# Antibody Fv variants against a MafI family immunity protein

The target is a MafI family immunity protein from Burkholderiaceae: MTTLSNNDLIEANLLFVLNELEGQPEIAAYYSTTTLSYEEQMAQIREFIELAGEYGLAYEYIGGALESFPFRVSGAAAIKLLEVGLLMGFKSELDLDKRFDRR

The starting Fv, numbered sequentially along each chain: VH: QVQLQQWGAGLLKPSETLSLTCAVYGGSVSDRYWSWIRQPPGKGLEWIGEISKSGSTNYNPSLKSRVTMSVDTSKNQFSLKVSSVTAADTAVYFCARSLSFKSALPVWGKGTTVTVSS VL: QSVLTQPPSASGTPGQRVSISCSGSSSNIGSYFVWWYQQLPGTAPKLLIFNNKFRPSGVPDRFSGSKSGTSASLAISGLRSEDEADYYCAAWDDSLNAKVFGTGTKVTVL

The two are predicted to dock like this:
Amino acid sequence: MTTLSNNDLIEANLLFVLNELEGQPEIAAYYSTTTLSYEEQMAQIREFIELAGEYGLAYEYIGGALESFPFRVSGAAAIKLLEVGLLMGFKSELDLDKRFDRR
Amino acid sequence: QVQLQQWGAGLLKPSETLSLTCAVYGGSVSDRYWSWIRQPPGKGLEWIGEISKSGSTNYNPSLKSRVTMSVDTSKNQFSLKVSSVTAADTAVYFCARSLSFKSALPVWGKGTTVTVSS
Amino acid sequence: QSVLTQPPSASGTPGQRVSISCSGSSSNIGSYFVWWYQQLPGTAPKLLIFNNKFRPSGVPDRFSGSKSGTSASLAISGLRSEDEADYYCAAWDDSLNAKVFGTGTKVTVL
């Protein structure tokens, strides 16, 4: 179970990363026309963060975008994503042995 | 939390220019997209247009020839002008914030009633 | 001629489910996200559903949205007296290059 005191940091880190992705409009050329455009996906991620507080969805969608498209990722953004992943682990009653045992 | 406070002249004569202002609290007018929407008495909502964080404007084609939107960054405000008003422009006017292009409007002002006399 | 058409009214008793349809076209709902707004009497609209089905923080889960083809639907389960309001769908429209709102539905709690 994660404390609510971490939500401000999670939000700030996700927004930092998202702001960098929004600064790369050239990546729009790699998006398919059959689903979401670059602009629509950036907007959806921002809405998950700012409107809904769906930080897990935002984290997963950012990860998916980074996996699917050639975004540049700064060292600061990579560290902030790692911090989000670690902080969100505080929200579950996961056994620490199980988390280490996960390969 | 972003909050919007709006004001402007509520009673106009035909041919005058409607002028409304919306102040942004808890955020920066330079960060997002800012919209105006109107609602005639007893009727539905009509999107008038928006001004982006880059200063680009996009107006509803039905009103485009009469509409001007602007931003005042020193006062953290944005404004609407509608020229050559008629009785058909009588409505409650709302300012609103959207987070990105083609996205929802999650934050609204309280509305300003504008009446154009016949 | 409204671009997004809704029934003018809908009603139910407390605890019932009420559904509101929104009929559009390929230039709007068929290509873009649907939003829903609740407008209580004498107040500004409030965002109720974004991107077809997601709820902003603070919106109860008895409100749900869906989209199929060029139509969308808002459902209110467990209807309460405070749900009595006007409801508007909305979307971007490519042919108009504008955000468009539905004709509105007045929900009455009997």

All structures and binding outcomes here are computational predictions, and none has been measured.

Step 1. The swap is heavy A104->Y in CDR-H3, where the alanine backbone forms a hydrogen bond with target E47. Bearing this swap, the Fv is predicted to bind far less strongly than its parent, the starting design, which is kept. The variant has no reliable pose. One possible reason is that a position whose backbone lies so close to the target leaves little room for a tyrosine ring.

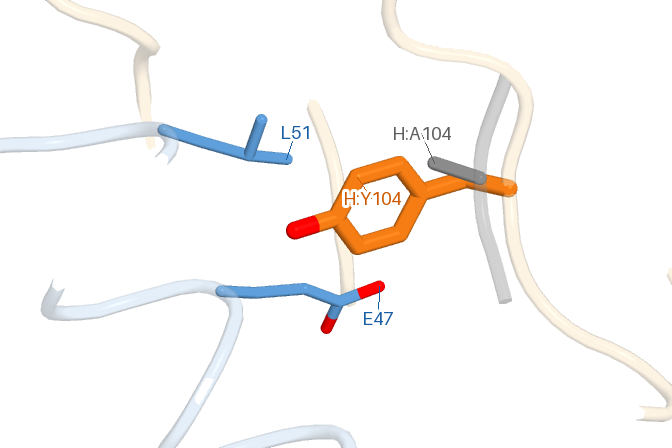
Heavy A104->Y laid onto the parent's pose, with the old side chain in gray, the new one in orange, and target E47 and L51 in blue. Only one of the repeated predictions is pictured each time, with dashes for its possible hydrogen bonds; the text counts only contacts that most of the models share.

Step 2. Heavy R32->Y in CDR-H1 is paired with heavy S98->P in CDR-H3. The arginine rests against target R46 despite their shared positive charge, while the serine makes no consistent target contact. In predicted binding, the advantage goes to the parent. Neither new residue can be placed with confidence. Loss of the arginine or a proline constraint on the loop could be responsible, and the pair does not separate them.

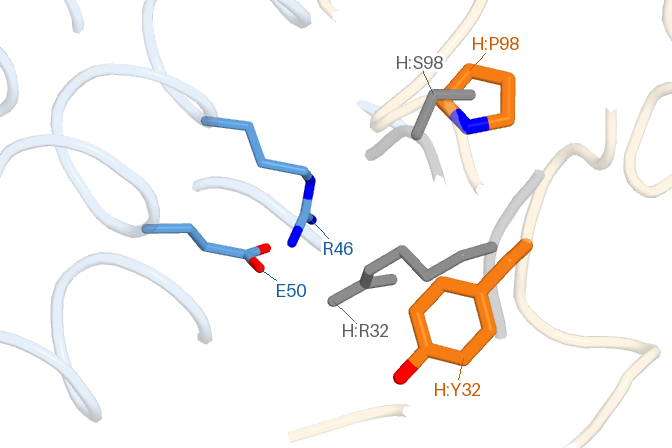
Heavy R32->Y and S98->P, with target R46 and E50.

Step 3. Heavy R32->E alone reverses the charge of the side chain lying against target R46. The variant is modelled as a worse binder than the parent, and its position on the target is uncertain. Glutamate might seem the natural partner for that arginine, but the target surface also carries several glutamates, which may repel an added negative charge.

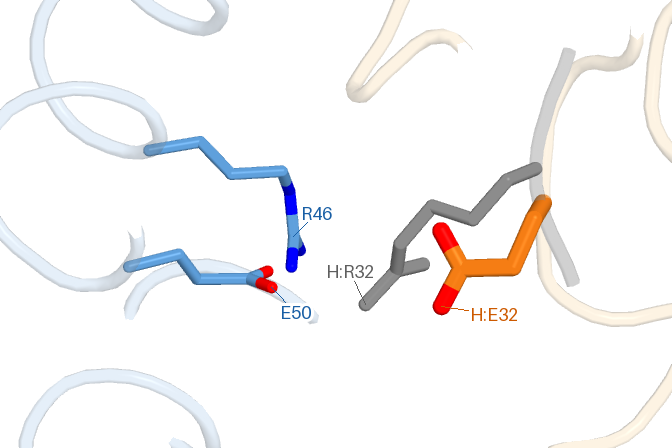
Heavy R32->E, with target R46 and E50.

Step 4. Heavy L99->Q in CDR-H3 comes with light Y32->W in CDR-L1. The leucine packs against target R46, E47 and L51, whereas the tyrosine only grazes target E40. In the prediction, this variant looks like a far worse binder than the parent. No dependable pose emerges. A polar amide is plausibly a poor substitute for leucine against the hydrocarbon parts of those target side chains, although the larger tryptophan may also contribute.

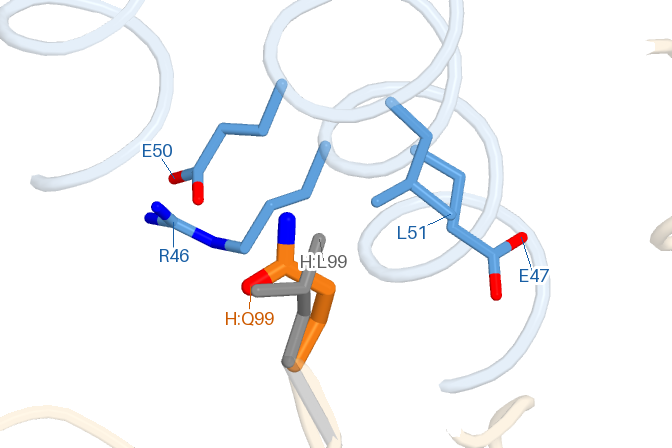
Heavy L99->Q laid onto the parent's pose, with target R46, E47, E50 and L51.

Step 5. Light P56->K replaces a CDR-L2 proline that brushes target L51 and A52. The result is a predicted hit comparable to the parent, and the swap is not retained. The lysine lies against target L51, but the hydrogen bond from light N51 to target E47 disappears. The gain and the loss may roughly cancel.

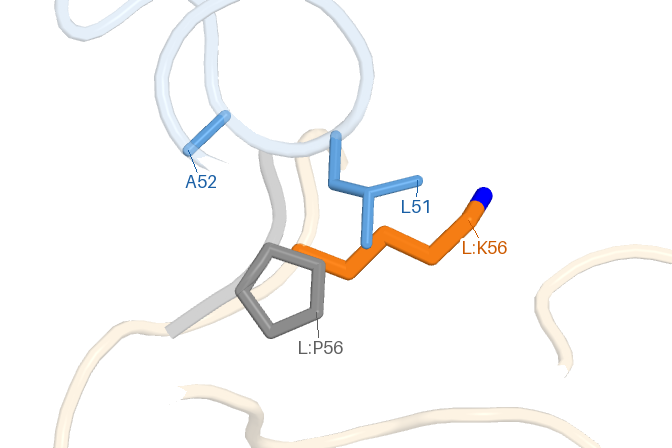
Light P56->K, with target L51 and A52.

Step 6. Heavy P106->S changes a CDR-H3 residue that sits against target L51. With this swap, the Fv is expected to rank above the parent as a binder, and it becomes the new parent. Serine meets the same target leucine, so the contacts do not explain the gain. Release of the proline's backbone constraint may let the loop settle more comfortably.

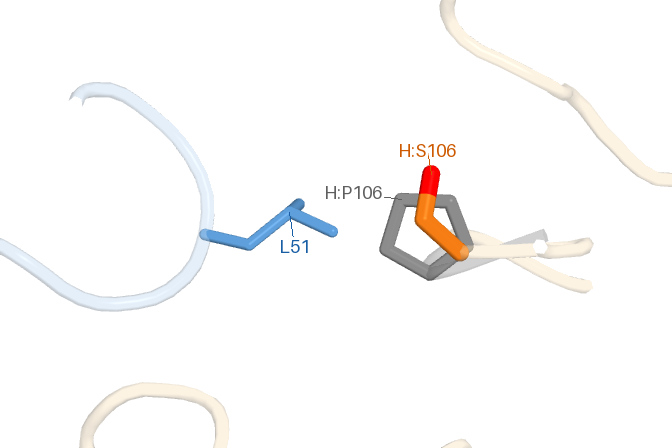
Heavy P106->S, with target L51.

Step 7. Light F33->Q in CDR-L1 is combined with light F50->K in the framework. The first phenylalanine contacts target L36, and the second covers target E47, F48 and A52. Carrying both swaps, the Fv is predicted to bind far less strongly than the parent. The bound arrangement is unresolved. Replacing two aromatic rings with flexible polar side chains probably strips away hydrophobic packing, though the share of each swap is unknown.

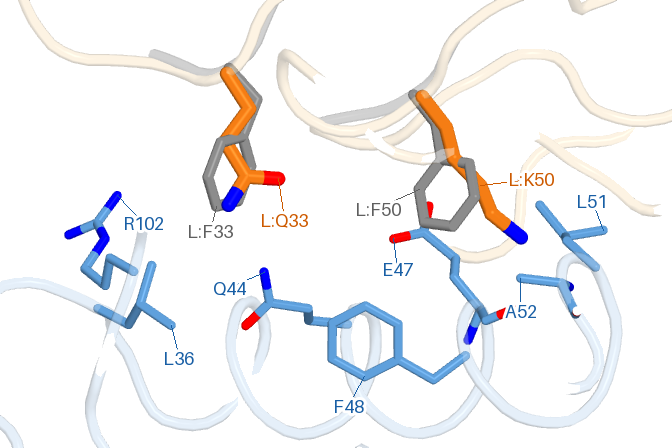
Light F50->K and F33->Q laid onto the parent's pose, with target residues including L36, E47, F48, L51 and A52.

Step 8. Heavy L99->F and heavy S106->L enlarge two CDR-H3 side chains. In the parent, heavy L99 contacts target R46, E47, E50 and L51, and heavy S106 contacts target L51. Predicted binding is a tie, so the parent stays. The phenylalanine keeps all of those partners except target L51, which the new leucine only skims. Light F50 and P56 now pack against that residue, while heavy R32 loses a salt bridge to target E50. The contacts appear to be redistributed without net benefit.

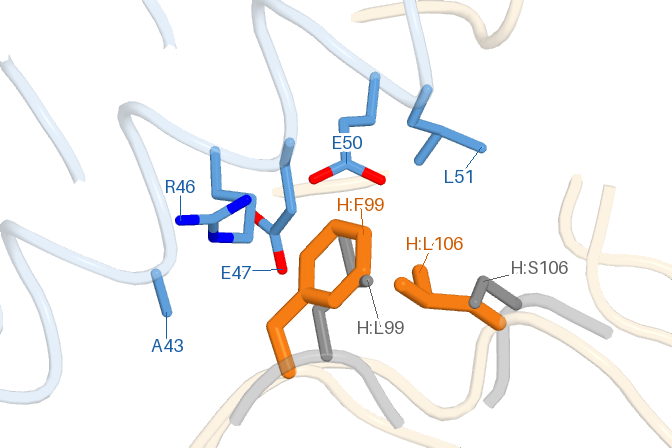
Heavy L99->F and S106->L, with target A43, R46, E47, E50 and L51.

Step 9. Heavy S106->D accompanies light F33->I. The serine lies against target L51 and the phenylalanine against target L36. The variant is computed to be a worse binder than the parent. Aspartate still reaches target L51, now joined by light F50, but isoleucine makes no lasting contact, and light N51 loses its hydrogen bond to target E47. The shorter reach of isoleucine and an extra negative charge near an acidic surface are both plausible costs.

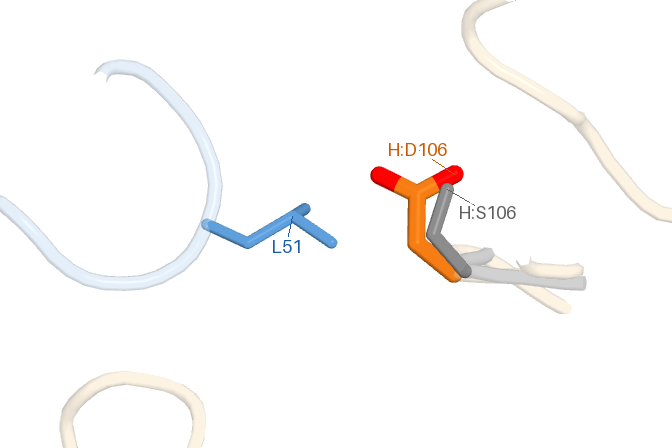
Heavy S106->D, with target L51.

Step 10. The swaps are heavy S103->L in CDR-H3 and light R55->W in CDR-L2. The serine lightly touches target A43 and E47, and the arginine has a similarly faint contact with target A52. As modelled, the variant looks like a far worse binder than the parent. It cannot be positioned reliably on the target. A residue with little contact may still have little space around it, so either bulky replacement could disturb the fit.

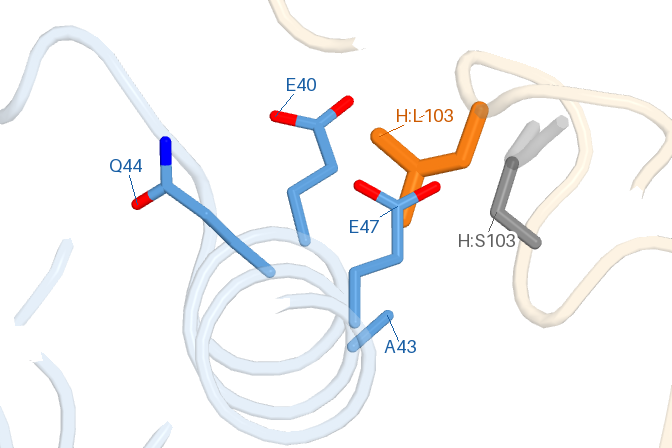
Heavy S103->L, with target E40, A43, Q44 and E47.

Step 11. Heavy L99->F is now paired with light F54->Y in CDR-L2. The leucine contacts target R46, E47, E50 and L51, and light F54 rests on target F48 and L57. This Fv is a stronger predicted hit than the parent, and both swaps are carried forward. Heavy F99 adds target A43 to the leucine's partners, while light Y54 preserves the aromatic packing. Heavy S100 gains contact with target E39 and light S57 gains a hydrogen bond to the backbone of target L51, although heavy R32 loses its salt bridge to target E50. Broader packing may explain the gain, but neither swap is tested alone.

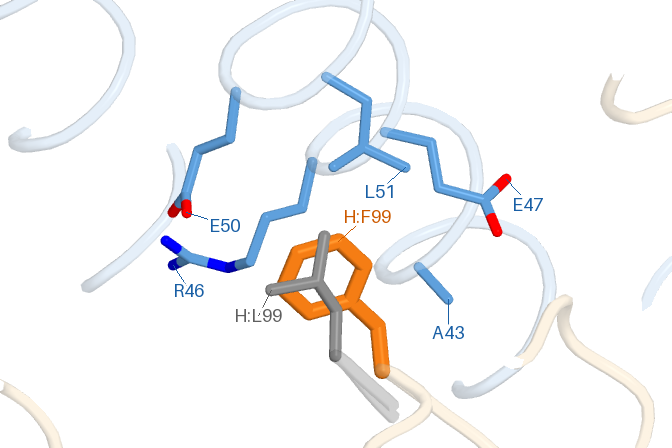
Heavy L99->F, with target A43, R46, E47, E50 and L51.

Step 12. Heavy F99->N replaces the ring that spans target A43, R46, E47, E50 and L51. With asparagine there, the Fv is predicted to bind far less strongly than the parent. The new side chain only grazes target R46, E47 and E50. Packing is also lost between heavy R32 and target R46, and between heavy S100 and target E39. This single swap suggests that heavy position 99 needs nonpolar bulk, both to cover the target helix and to support neighbouring contacts.

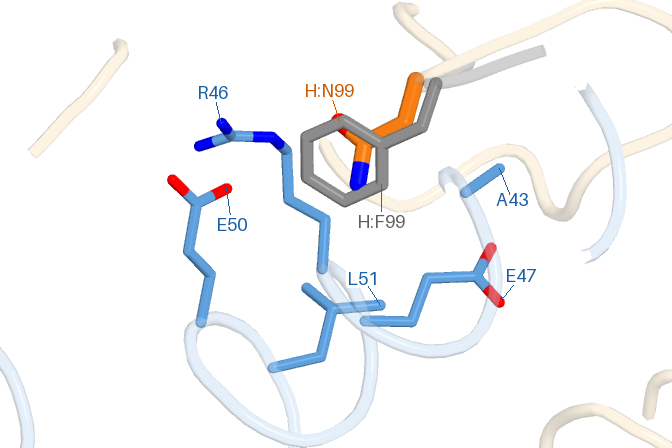
Heavy F99->N, with target A43, R46, E47, E50 and L51.

Step 13. Heavy F99->L is combined with heavy S106->I. The phenylalanine lies along the target helix from A43 to L51, and the serine meets target L51. The computed binding comparison favors the parent. Leucine packs against only target R46 and E47, and isoleucine scarcely reaches target L51. Light F50 and P56 gain contact with target L51, but light S57 loses a hydrogen bond to its backbone, and heavy R32 no longer rests on target R46. Reduced coverage by leucine or an awkward fit of the branched isoleucine could account for the decline.

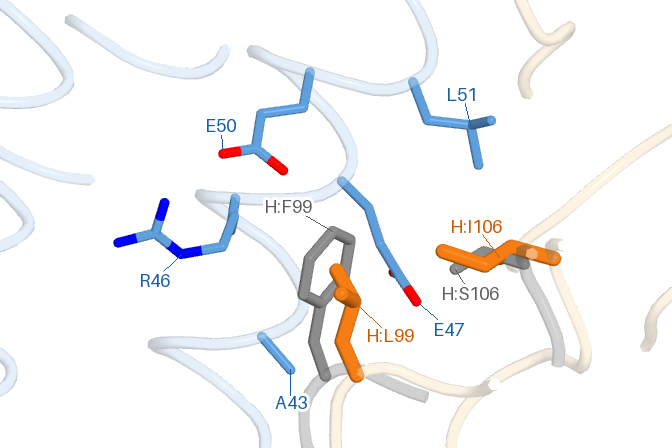
Heavy F99->L and S106->I, with target A43, R46, E47, E50 and L51.

Step 14. Heavy R32->N and heavy F99->Q introduce two amides. In this parent, the arginine forms a salt bridge with target E22 and lies against target R46, while the phenylalanine covers target A43, R46, E47, E50 and L51. The variant is predicted to be a far worse binder than the parent. No trustworthy pose is available. The result agrees with the earlier polar replacements at heavy position 99, though removal of the salt bridge may add to the cost.

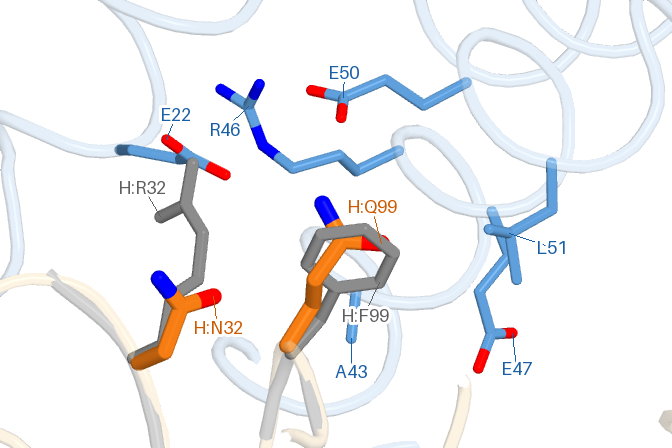
Heavy F99->Q and R32->N laid onto the parent's pose, with target E22, A43, R46, E47, E50 and L51.

Step 15. Heavy S100->K and heavy S103->G change two CDR-H3 serines. The first packs against target E39 and forms a hydrogen bond with its backbone, and the second brushes target A43 and E47. The modelled variant looks like a far worse binder than the parent, and its contacts cannot be assigned with confidence. Lysine may be too long for the first site despite its complementary charge, or glycine may make the loop too flexible.

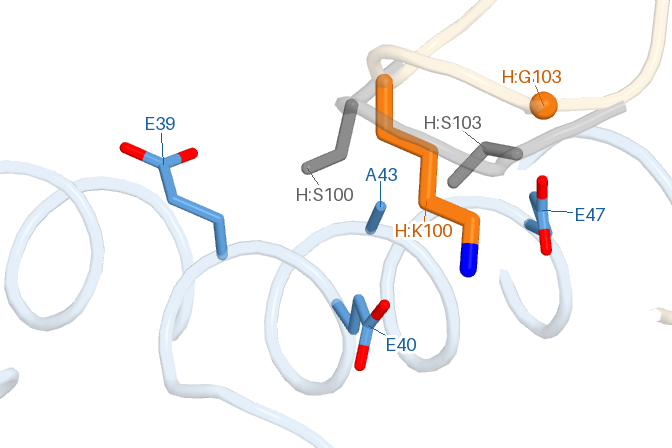
Heavy S100->K and S103->G, with target E39, E40, A43 and E47.

Step 16. Light P56->V replaces the proline in marginal contact with target L51 and A52. The variant is a comparable hit to the parent in predicted binding, and the proline is kept. Valine only skims target L51. Together with the lysine in step 5, this suggests a tolerant position that contributes little through its side chain.

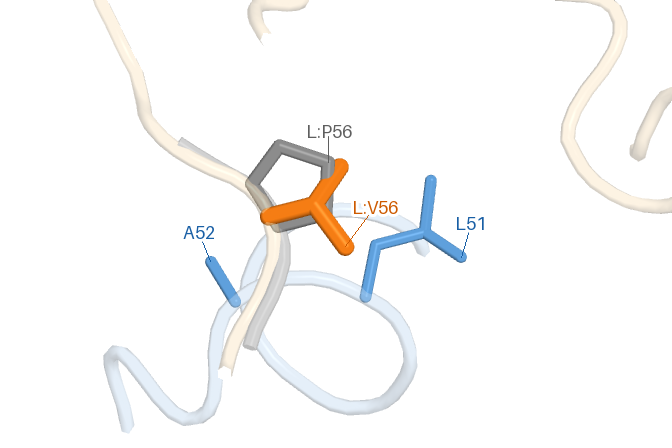
Light P56->V, with target L51 and A52.

Step 17. Heavy F99->L comes with heavy F101->K, also in CDR-H3. Heavy F99 contacts target A43, R46, E47, E50 and L51, while heavy F101 just reaches target E39 and E40. With these swaps, the Fv is expected to rank above the parent as a binder, and both are carried forward. Leucine packs against target A43 and R46, and lysine has no persistent contact. Heavy Y33 gains packing with target E39, as do light F50 and P56 with target L51, while heavy R32 loses its packing with target R46. A positive charge may suit the nearby target glutamates better than a little-used aromatic ring, but the lysine's effect is not isolated.

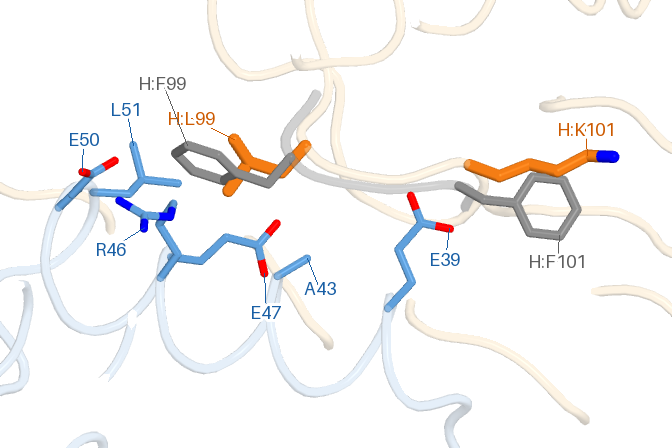
Heavy F99->L and F101->K, with target E39, A43, R46, E47, E50 and L51.

Step 18. Heavy S98->I is paired with heavy A104->P. The serine has no regular target contact, and in this parent the alanine only brushes target E47. Bearing these swaps, the Fv is predicted to bind less strongly, so the parent stays. Isoleucine makes no consistent contact, while proline packs against target E47. Heavy L99 trades target A43 for E47 and E50, and heavy R32 gains a salt bridge to target E50. Heavy Y33, however, loses both its hydrogen bond and its packing with target E39, which may outweigh those additions.

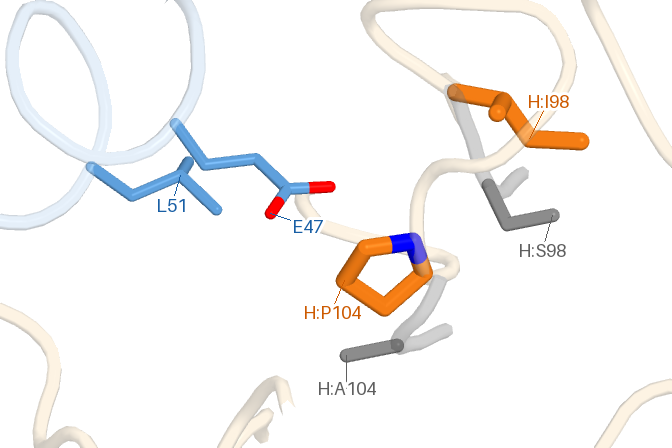
Heavy A104->P and S98->I, with target E47 and L51.

The best design overall is the variant from step 17, which ranks far above the start in predicted binding and has a moderately confident modelled interface. It differs from the start by heavy F101->K, heavy P106->S and light F54->Y, with heavy position 99 back at leucine.

Its sequence is: VH: QVQLQQWGAGLLKPSETLSLTCAVYGGSVSDRYWSWIRQPPGKGLEWIGEISKSGSTNYNPSLKSRVTMSVDTSKNQFSLKVSSVTAADTAVYFCARSLSKKSALSVWGKGTTVTVSS VL: QSVLTQPPSASGTPGQRVSISCSGSSSNIGSYFVWWYQQLPGTAPKLLIFNNKYRPSGVPDRFSGSKSGTSASLAISGLRSEDEADYYCAAWDDSLNAKVFGTGTKVTVL

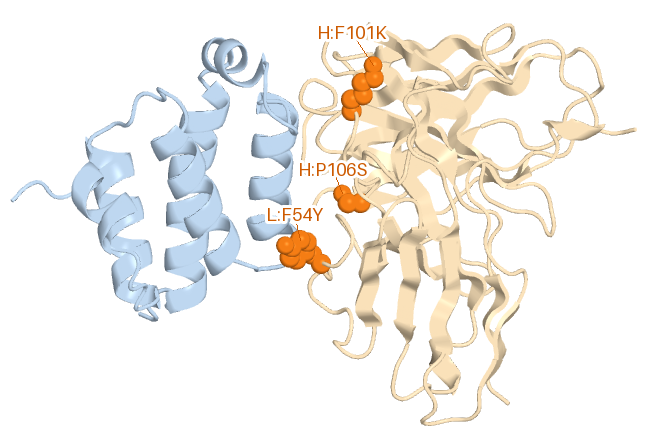
The whole final complex, with the target in pale blue, the Fv in pale orange and the side chains that differ from the start as orange spheres.

The predictions favor a binder that covers the nonpolar parts of this mostly helical site and offers polar partners to its glutamates. Heavy position 99 calls for a sizeable hydrophobic side chain, leucine or phenylalanine, against the target helix around A43 and R46. Light-chain aromatics supply further packing: light F33 on target L36, light F50 on target E47, F48, L51 and A52, and light Y54 on target F48 and L57. Around them, heavy Y33 forms a hydrogen bond with target E39, light N51 with target E47, and light S57 with the backbone of target L51 and A52. Heavy K102 forms a salt bridge with target E40.

Elsewhere on the heavy chain, the favored residues are small ones at S100, S103, A104 and S106, and basic ones at R32 and K101. The evidence for heavy positions 100, 101 and 103, as for the light-chain aromatics, comes only from paired swaps. Light position 56 tolerates proline, lysine or valine. The predictions argue against amides at heavy position 99, glutamate at heavy position 32, bulky replacements in the close-fitting part of CDR-H3, and loss of the light-chain rings that cover the target's hydrophobic residues.